# Mutations in a minibinder against a tetratricopeptide repeat protein

The target is a tetratricopeptide repeat protein from Pseudomonadota.

Target sequence: MSPDGALREITLPFGDPAGQAASLLEAALSRTTHPVEVEKLLRHHLLNDPDYLPAYFALYKLLFRQSRLAEAEEIARNAMDRGARLGGFPPDWQHLAPGTADWSVIHSPAHFYLFTLKALSFILLRRKQLDKCREILEKIGELDPHDLVGASVVRAYADGLTAY

Starting binder, 68 residues: MSKKEKRKKRKRIVVSVVKQIIKRVNSITFSKEVVSEILSVLFYFLKSVNDDDDDEEEDLAEFILLFF

The predicted pose of the binder on its target:
């Protein structure tokens, strides 16, 4: 089955680093009545095209929605590894600096990586790993000083969660 | 955690997140369509802030992952 022919519309918000391709994949997810079939489509697509970043994006969001947080984390980390490979920079977020890549180019693998790192911070927060979440948010603040990926909203969630 | 403490925590989270989203909307240029969608969802959460429905906290979490 062709990935283009199987995808259904899903709602993608602003800040989608993958652009129109991610919008089409998300649009397909929104129209399907069978989440198990959508997951199978996404996983199959990634077996055939492991660099198709929008499928990772759709998959970890689907897993998150189903409260499969450990799997969502795994997929987000895999997406970051592929994004770093495509962007030509180290995959370990702890080694990244403002000069490592142009993090602000919205349709680039670097921006996708950063957006996914923010999603990972939120997944970890939901997994009760607040310290790891905050460490990642601090790094994102260094790489994304204009808050293009919206890490500040995750930080606001974390602040509201804790008696800080 | 008691039911009262869960309700207070949920209210704190919603208020914190809504304040920050409003701050972003005021400081970053978004398309008219995106702003309209954000405001609609914020209105939903603000109307539900005193509700004891745990589904609204889960809806907020999905909204955050979807939009931010």
């Amino acid at each position: 089955m062709s990935p283009d022919g199987a995808l259904r519309e899903i709602t993608l918000p602003f800040g989608d680093p993958a652009g129109q391709a991610a919008s089409l994949l998300e649009a397909a997810l929104s129209r399907t009545t069978h989440p198990v079939e959508v997951e199978k489509l996404l996983r199959h697509h990634l077996l055939n095209d492991p660099d198709y970043l929008p499928a990772y994006f759709a998959l970890y969001k689907l897993l998150f929605r189903q409260s499969r947080l450990a799997e969502a984390e795994e997929i987000a980390r895999n997406a970051m590894d592929r994004g770093a490979r495509l962007g030509g920079f180290p995959p370990d977020w702890q080694h990244l600096a403002p000069g490592t890549a142009d993090w602000s180019v919205i349709h680039s693998p670097a921006h996708f990586y950063l957006f996914t790192l923010k999603a990972l911070s939120f997944i970890l927060l939901r997994r009760k790993q607040l310290d790891k979440c905050r460490e990642i948010l601090e790094k994102i603040g260094e790489l994304d000083p204009h808050d293009l990926v919206g890490a500040s909203v995750v930080r606001a969630y974390a602040d509201g969660l804790t008696a800080y | 955690m008691s039911k009262k403490e869960k309700r207070k925590k949920r209210k704190r989270i919603v208020v914190s997140v809504v304040k920050q989203i409003i701050k972003r909307v005021n400081s970053i240029t978004f398309s008219k369509e995106v702003v309209s969608e954000i405001l609609s969802v914020l209105f939903y959460f603000l109307k539900s802030v005193n509700d004891d429905d745990d589904d609204e906290e889960e809806d907020l979490a999905e909204f955050i992952l979807l939009f931010f």

All structures and binding changes here are computed by a structure prediction model, not measured.

## Helix 3 beside the target's Y157

The first variant changes I to K at position 64 of the binder, where isoleucine packs against the target's F122, V153 and Y157. The mutation is predicted to make the design bind far worse, so the starting binder remains the reference. The model finds no reliable placement for the variant, probably because a charge is costly to bury among these nonpolar side chains.

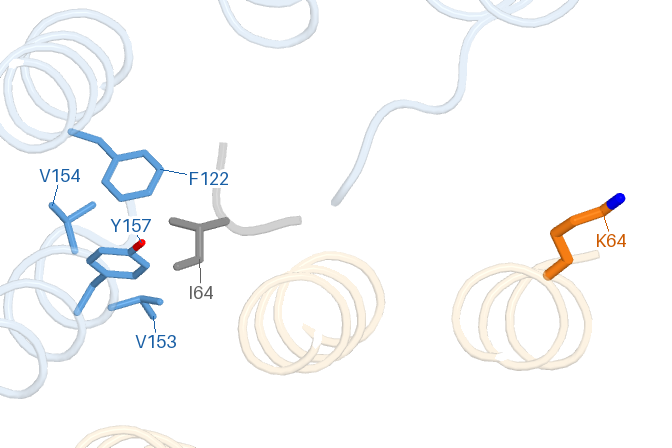
I to K at position 64 near the target's F122, V153 and Y157, overlaid on the reference pose, with the old side chain gray, the new one orange and target residues blue. Throughout, dashed lines are the polar contacts of just the one model drawn; the description keeps to bonds found in a majority of the models.

Next is L to K at position 60, another contact with the target's Y157. Once it is made, the binder is expected to grip more loosely than the reference. K60 only grazes the target's R65, the pose shifts, and the binder's A61 leaves the target's F64 and F122. Lysine seems a poor substitute for leucine against the aromatic ring.

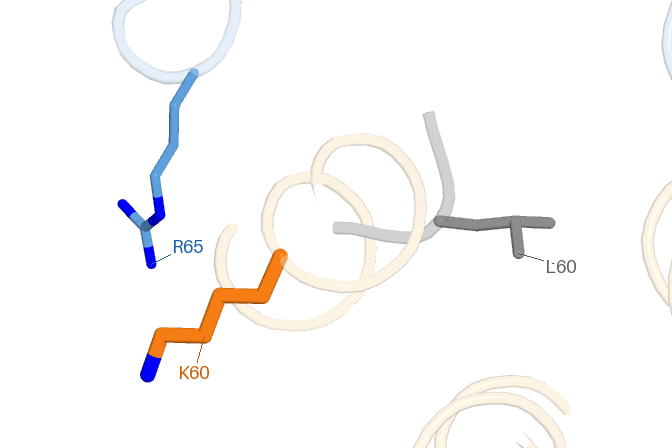
L to K at position 60 near the target's R65, with the old binder overlaid on the new pose.

## Across the three helices and a connecting loop

One variant combines Q to I at position 20, E to N at 57 and E to I at 62. In helix 1, Q20 hydrogen-bonds to the target's S152 and packs against it, V153 and A156. In helix 3, E57 brushes the target's Y157 and E62 rests on its R65. With these in place, the binder is predicted to underperform the reference. I20 cannot make the hydrogen bond, and N57 and I62 make little or no contact. The lost bond may matter, but no mutation is tested alone.

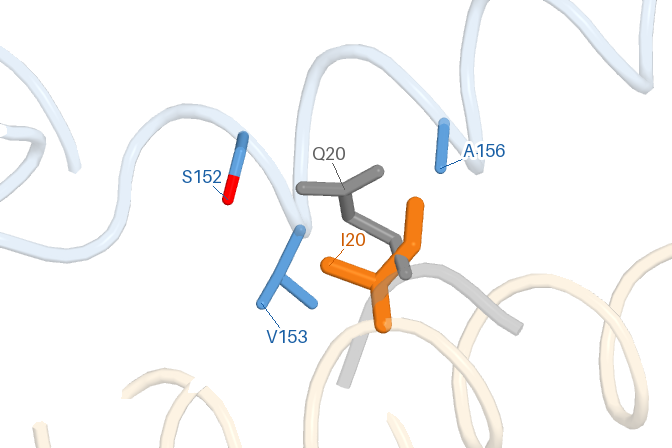
Q to I at position 20, with the target's S152, V153 and A156.

F to S at position 30 alters a loop residue with no lasting target contact. By the model's reckoning, this variant is a far weaker binder, with no dependable pose. Interface contacts do not explain this; the phenylalanine may support the binder's own fold.

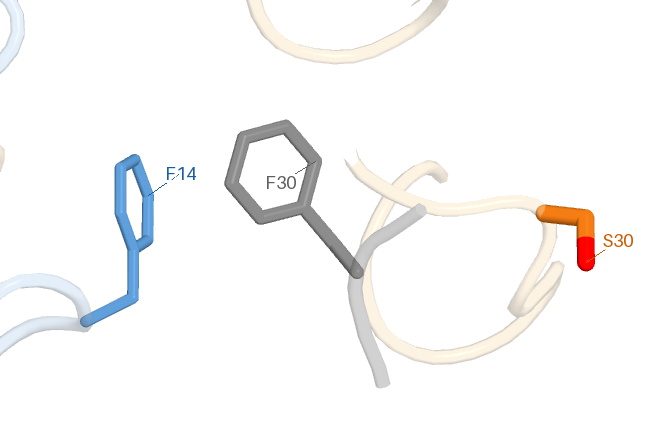
F to S at position 30 near the target's F14, overlaid on the reference pose.

R to E at position 12 replaces a helix 1 arginine that lies against the target's G160 and hydrogen-bonds to its backbone. Per the model, this probably lowers affinity sharply. E12 loses contact, the pose moves, and the binder's S16 loses its bond to the target's A156 backbone. Arginine likely suits this helix end because it can donate to an exposed carbonyl, which glutamate cannot.

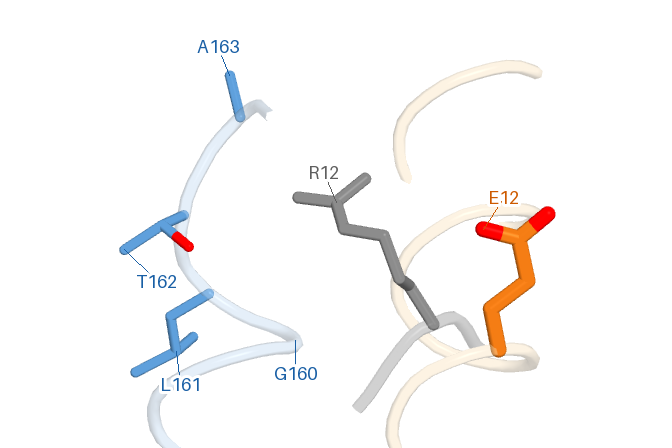
R to E at position 12, with the target's G160, L161 and A163.

The next variant has I to M at position 21, I to F at 38 and L to R at 66. I21 packs on the target's V153, I38 in helix 2 makes no stable target contact, and L66 in helix 3 lies against the target's K61. Together they make the design bind worse in the prediction. M21 keeps its contact, F38 gains none, and R66 hardly reaches K61 in a shifted pose. Repulsion between those positive charges is one possible cause among the three changes.

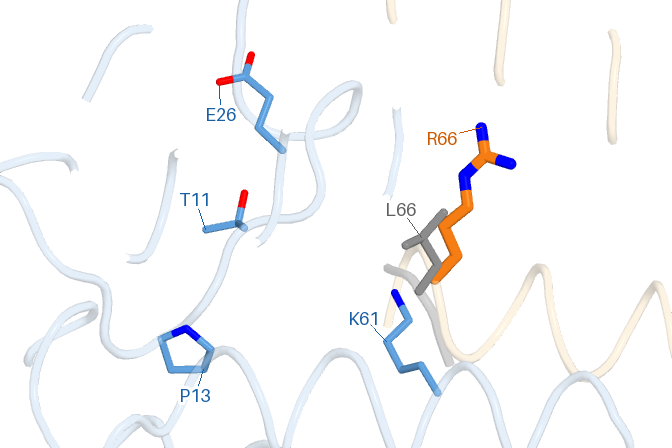
L to R at position 66, with the target's E26 and K61.

V to T at position 34 affects a helix 2 residue outside the interface. Once it is made, the modelled grip is about as tight as the reference's, and the mutation is not kept. T34 also stays off the target, which may be why the similarly shaped side chain is tolerated.

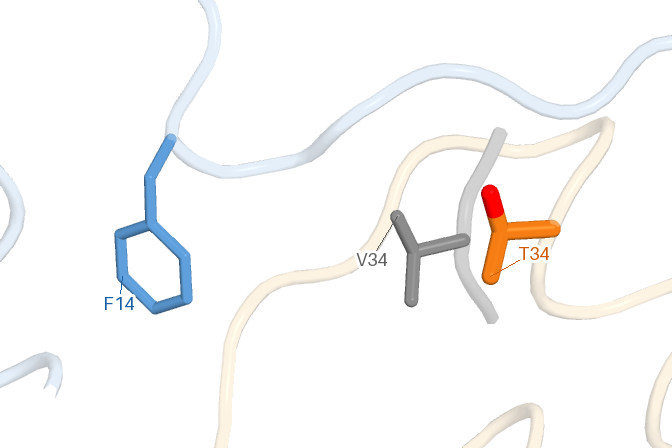
V to T at position 34, with the target's F14.

## Helices 1 and 3 near the target's K61, R126 and Y157

L to E at position 66 replaces the leucine lying against the target's K61. With it in place, the binder is predicted to outperform the reference, and it becomes the new reference. E66 forms a salt bridge with K61, and the binder's R12 gains a bond to the target's A163 backbone. An opposite charge appears to suit the lysine better than nonpolar packing does.

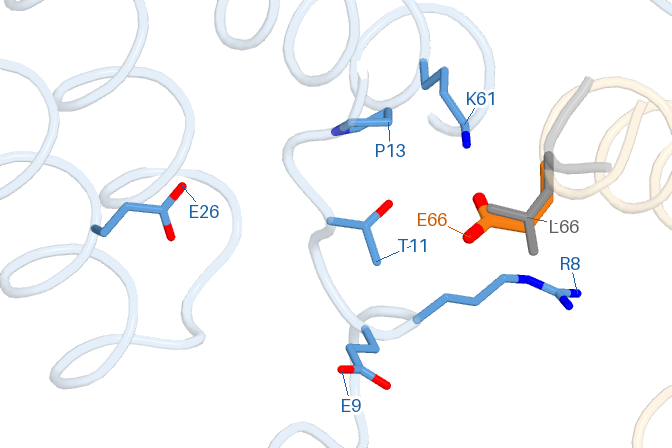
L to E at position 66, with the target's R8, E26 and K61.

Q to V at position 20 comes with E to M at 58 and E back to L at 66. Q20 bonds to the target's S152, E58 skims its S67 and R126, and E66 pairs with its K61. By the model's reckoning, this is a much weaker binder. V20 packs without the hydrogen bond, M58 loses contact, and L66 trades the salt bridge for packing and a backbone bond. Undoing the previous gain probably contributes, though the shares cannot be separated.

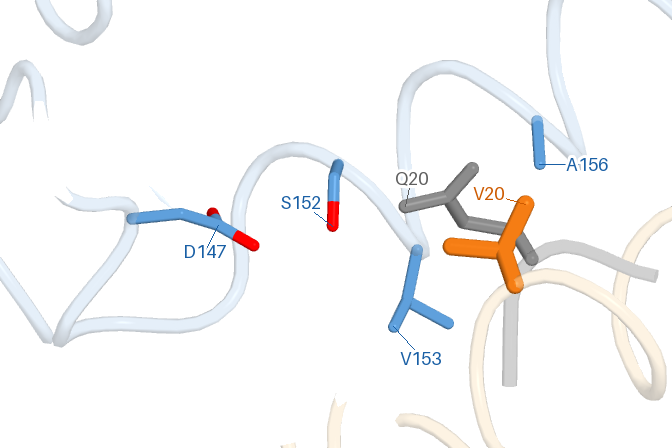
Q to V at position 20, with the target's S152, V153 and A156.

Another variant joins I to V at position 13, E to L at 57 and E to D at 58. I13 in helix 1 packs on the target's Y157, G160 and L161, while both glutamates only skirt the surface near its R126. Per the model, the set probably boosts affinity, and all three mutations enter the reference. V13 keeps the same partners, the L57 backbone hydrogen-bonds to Y157, and D58 forms a salt bridge with R126. The new polar contacts may explain the gain, but neither is isolated.

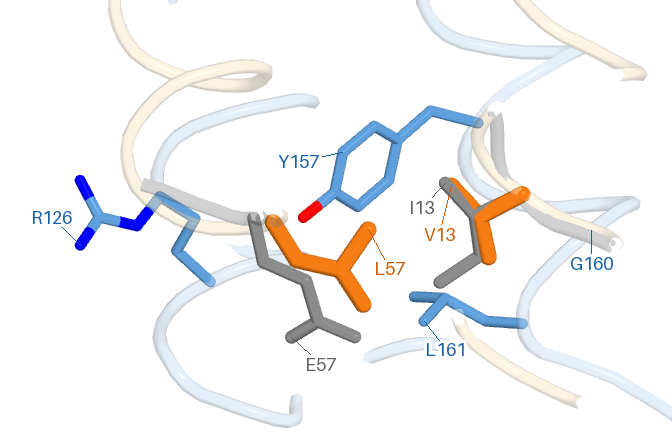
I to V at position 13 and E to L at 57, with the target's R126, Y157, G160 and L161.

L to T at position 60 shortens a side chain resting on the target's Y157. This is predicted to make the design bind far worse. T60 still touches the ring, but the pose shifts and the binder's L57 loses its bond to it. Taken with the lysine variant, this suggests the site needs a sizeable nonpolar residue. Threonine is also less favorable in a helix.

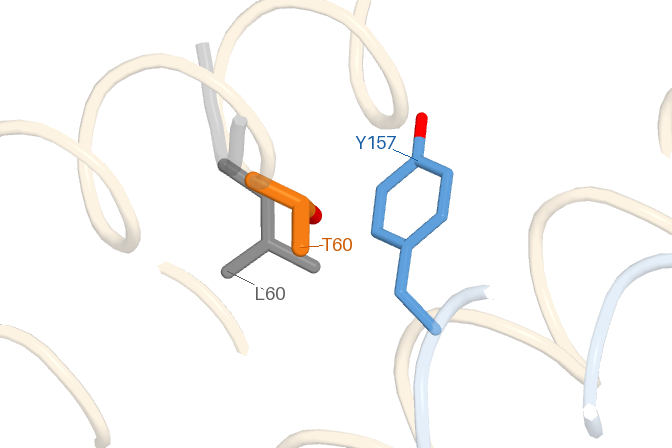
L to T at position 60, with the target's Y157.

## The middle and edges of the binding face

V to A at position 18 is combined with Q to E at 20 and E to N at 62. V18 in helix 1 is off the interface, Q20 bonds to the target's S152, and E62 rests on the target's R65. Once these are made, the binder is expected to grip more tightly, and all three are carried forward. A18 stays clear, N62 still meets R65, and E20 keeps the bond and packing despite sitting near the target's like-charged D147. The contacts offer no clear explanation for the gain.

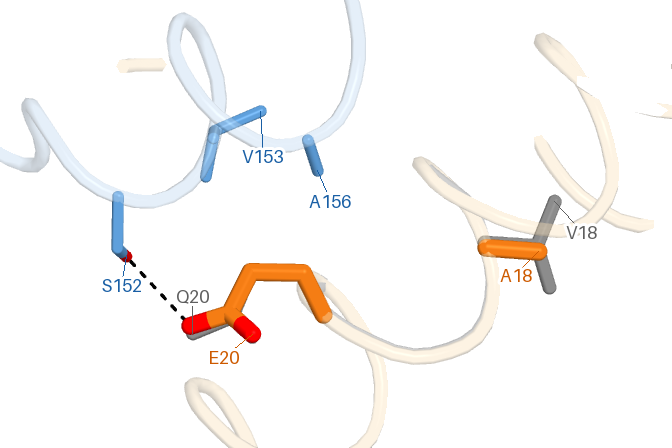
Q to E at position 20 and V to A at 18, with the target's S152, V153 and A156.

L to M at position 65 changes a helix 3 leucine nestled among the target's K61, F64 and A119. With methionine in place, the binder falls far short of the reference in the prediction. M65 keeps those partners and reaches the target's F122, but the pose shifts and binder residues K9, R12 and V13 lose contacts. The longer, unbranched chain may seat helix 3 differently, displacing helix 1.

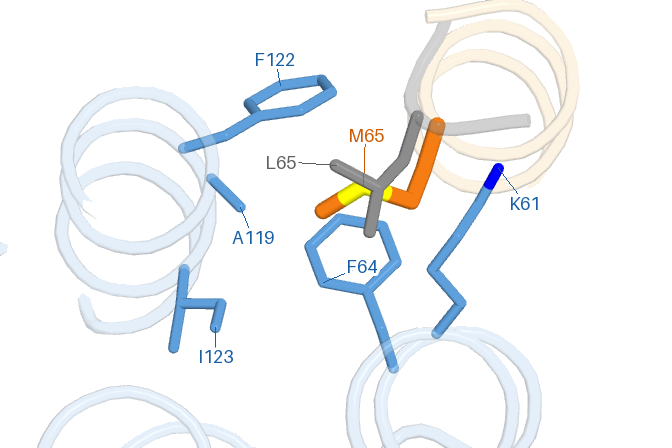
L to M at position 65, with the target's K61, F64, A119 and F122.

K to L at position 9 alters a helix 1 contact with the target's L161. By the model's reckoning, the variant binds about as well as the reference, which stands. L9 packs on the same residue, suggesting that lysine's charge adds little here.

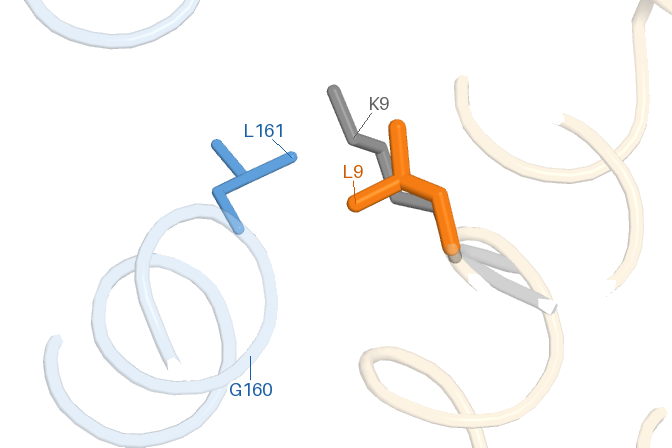
K to L at position 9, with the target's G160 and L161.

Next come V to L at position 41, Y to W at 44 and D to N at 58. In helix 2, V41 has no regular target contact and Y44 touches the target's M1, while D58 pairs with the target's R126. Per the model, affinity is probably about unchanged, and the set is not kept. L41 now meets M1, W44 only brushes it, and N58 hydrogen-bonds to R126. A neutral polar partner may suffice there, unless the changes offset one another.

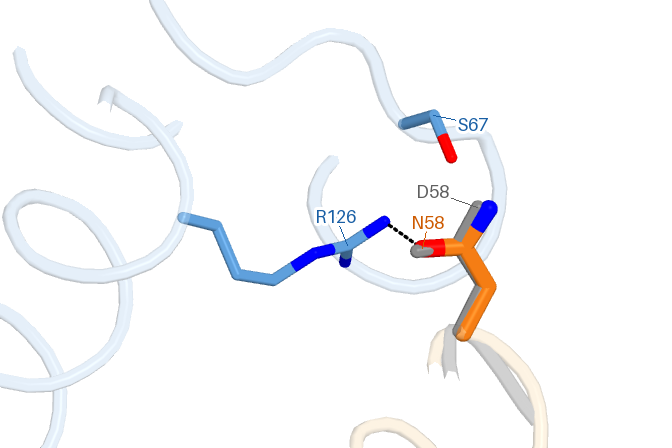
D to N at position 58, with the target's S67 and R126.

## Helix 1 and neighboring surfaces

R to N at position 24 removes a helix 1 arginine that forms a salt bridge with the target's D147 and hydrogen-bonds to its backbone. The mutation makes predicted binding far worse. N24 makes no lasting contact, and the binder repositions, losing contacts at K9, R12 and V13. Asparagine likely lacks the reach and charge to anchor this end of the helix.

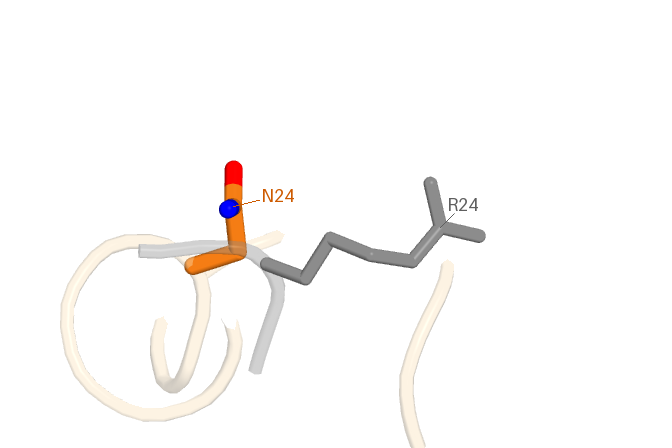
R to N at position 24, with the old binder overlaid on the new pose and no target residue near enough to draw.

V to K at position 15 and E to V at 56, both off the interface, accompany L to M at 65, which packs on the target's K61, F64 and A119. Once they are made, the modelled grip is far looser than the reference's. K15 and V56 stay off the target, while M65 again reaches the target's F122 in a shifted pose. Methionine alone already gives a large predicted loss, making it the likely cause.

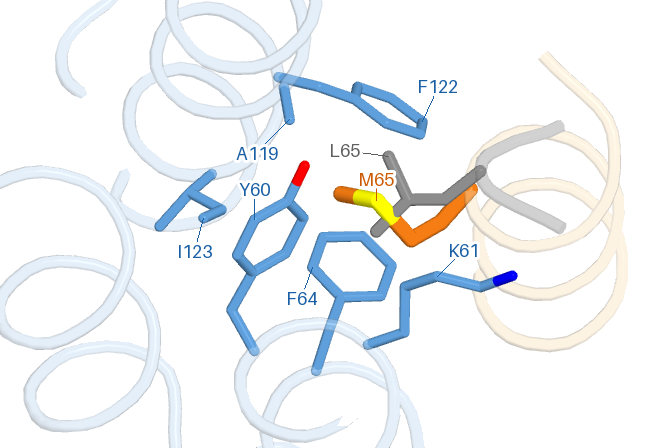
L to M at position 65, with the target's K61, F64, A119 and F122.

K to E at position 9 reverses the charge beside the target's L161. With it in place, the binder is predicted to roughly match the reference, which is retained. E9 packs on L161 as lysine and leucine do, so this contact probably relies on the carbon portion of the side chain.

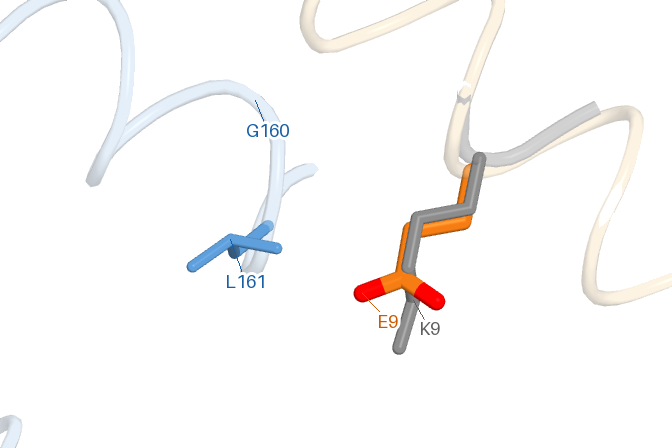
K to E at position 9, with the target's G160 and L161.

Y to I at position 44 replaces the helix 2 tyrosine touching the target's M1. By the model's reckoning, the variant is about as good a binder as the reference, and it is not adopted. I44 loses the contact, which therefore seems dispensable.

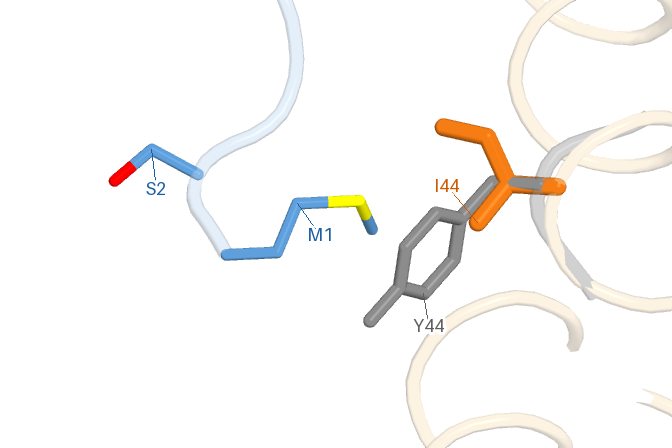
Y to I at position 44, with the target's M1 and S2.

## What the target wants from a binder

The best design carries V13, A18, E20, L57, D58, N62 and E66. It is predicted to bind far better than the starting binder, with a confidently modelled interface.

Final sequence: MSKKEKRKKRKRVVVSVAKEIIKRVNSITFSKEVVSEILSVLFYFLKSVNDDDDDELDDLANFILEFF

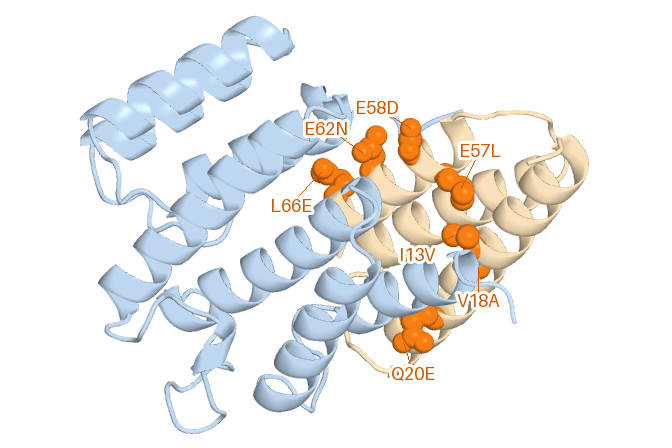
The whole final complex, with the target pale blue, the binder pale orange and side chains that differ from the start as orange spheres.

The predictions favor a nonpolar center on helix 3: L60 against the target's Y157, I64 among its F122, V153 and Y157, and L65 beside its F64 and A119. From helix 1, the binder's V13, V17 and I21 add packing along the target's V153 to L161 stretch.

Around this center, they favor arginine at binder position 12 for the target's G160 backbone, arginine at 24 for its D147, and glutamate at 66 for its K61. Evidence from combined mutations also points to a hydrogen-bonding side chain at 20 for the target's S152, and aspartate or asparagine at 58 for its R126. Positions 9, 34 and 44 tolerate the substitutions tried.

The predictions argue against lysine at 60 or 64, threonine at 60, methionine at 65, and giving up either arginine. They also favor keeping the binder's F30, even though it makes no steady contact with the target.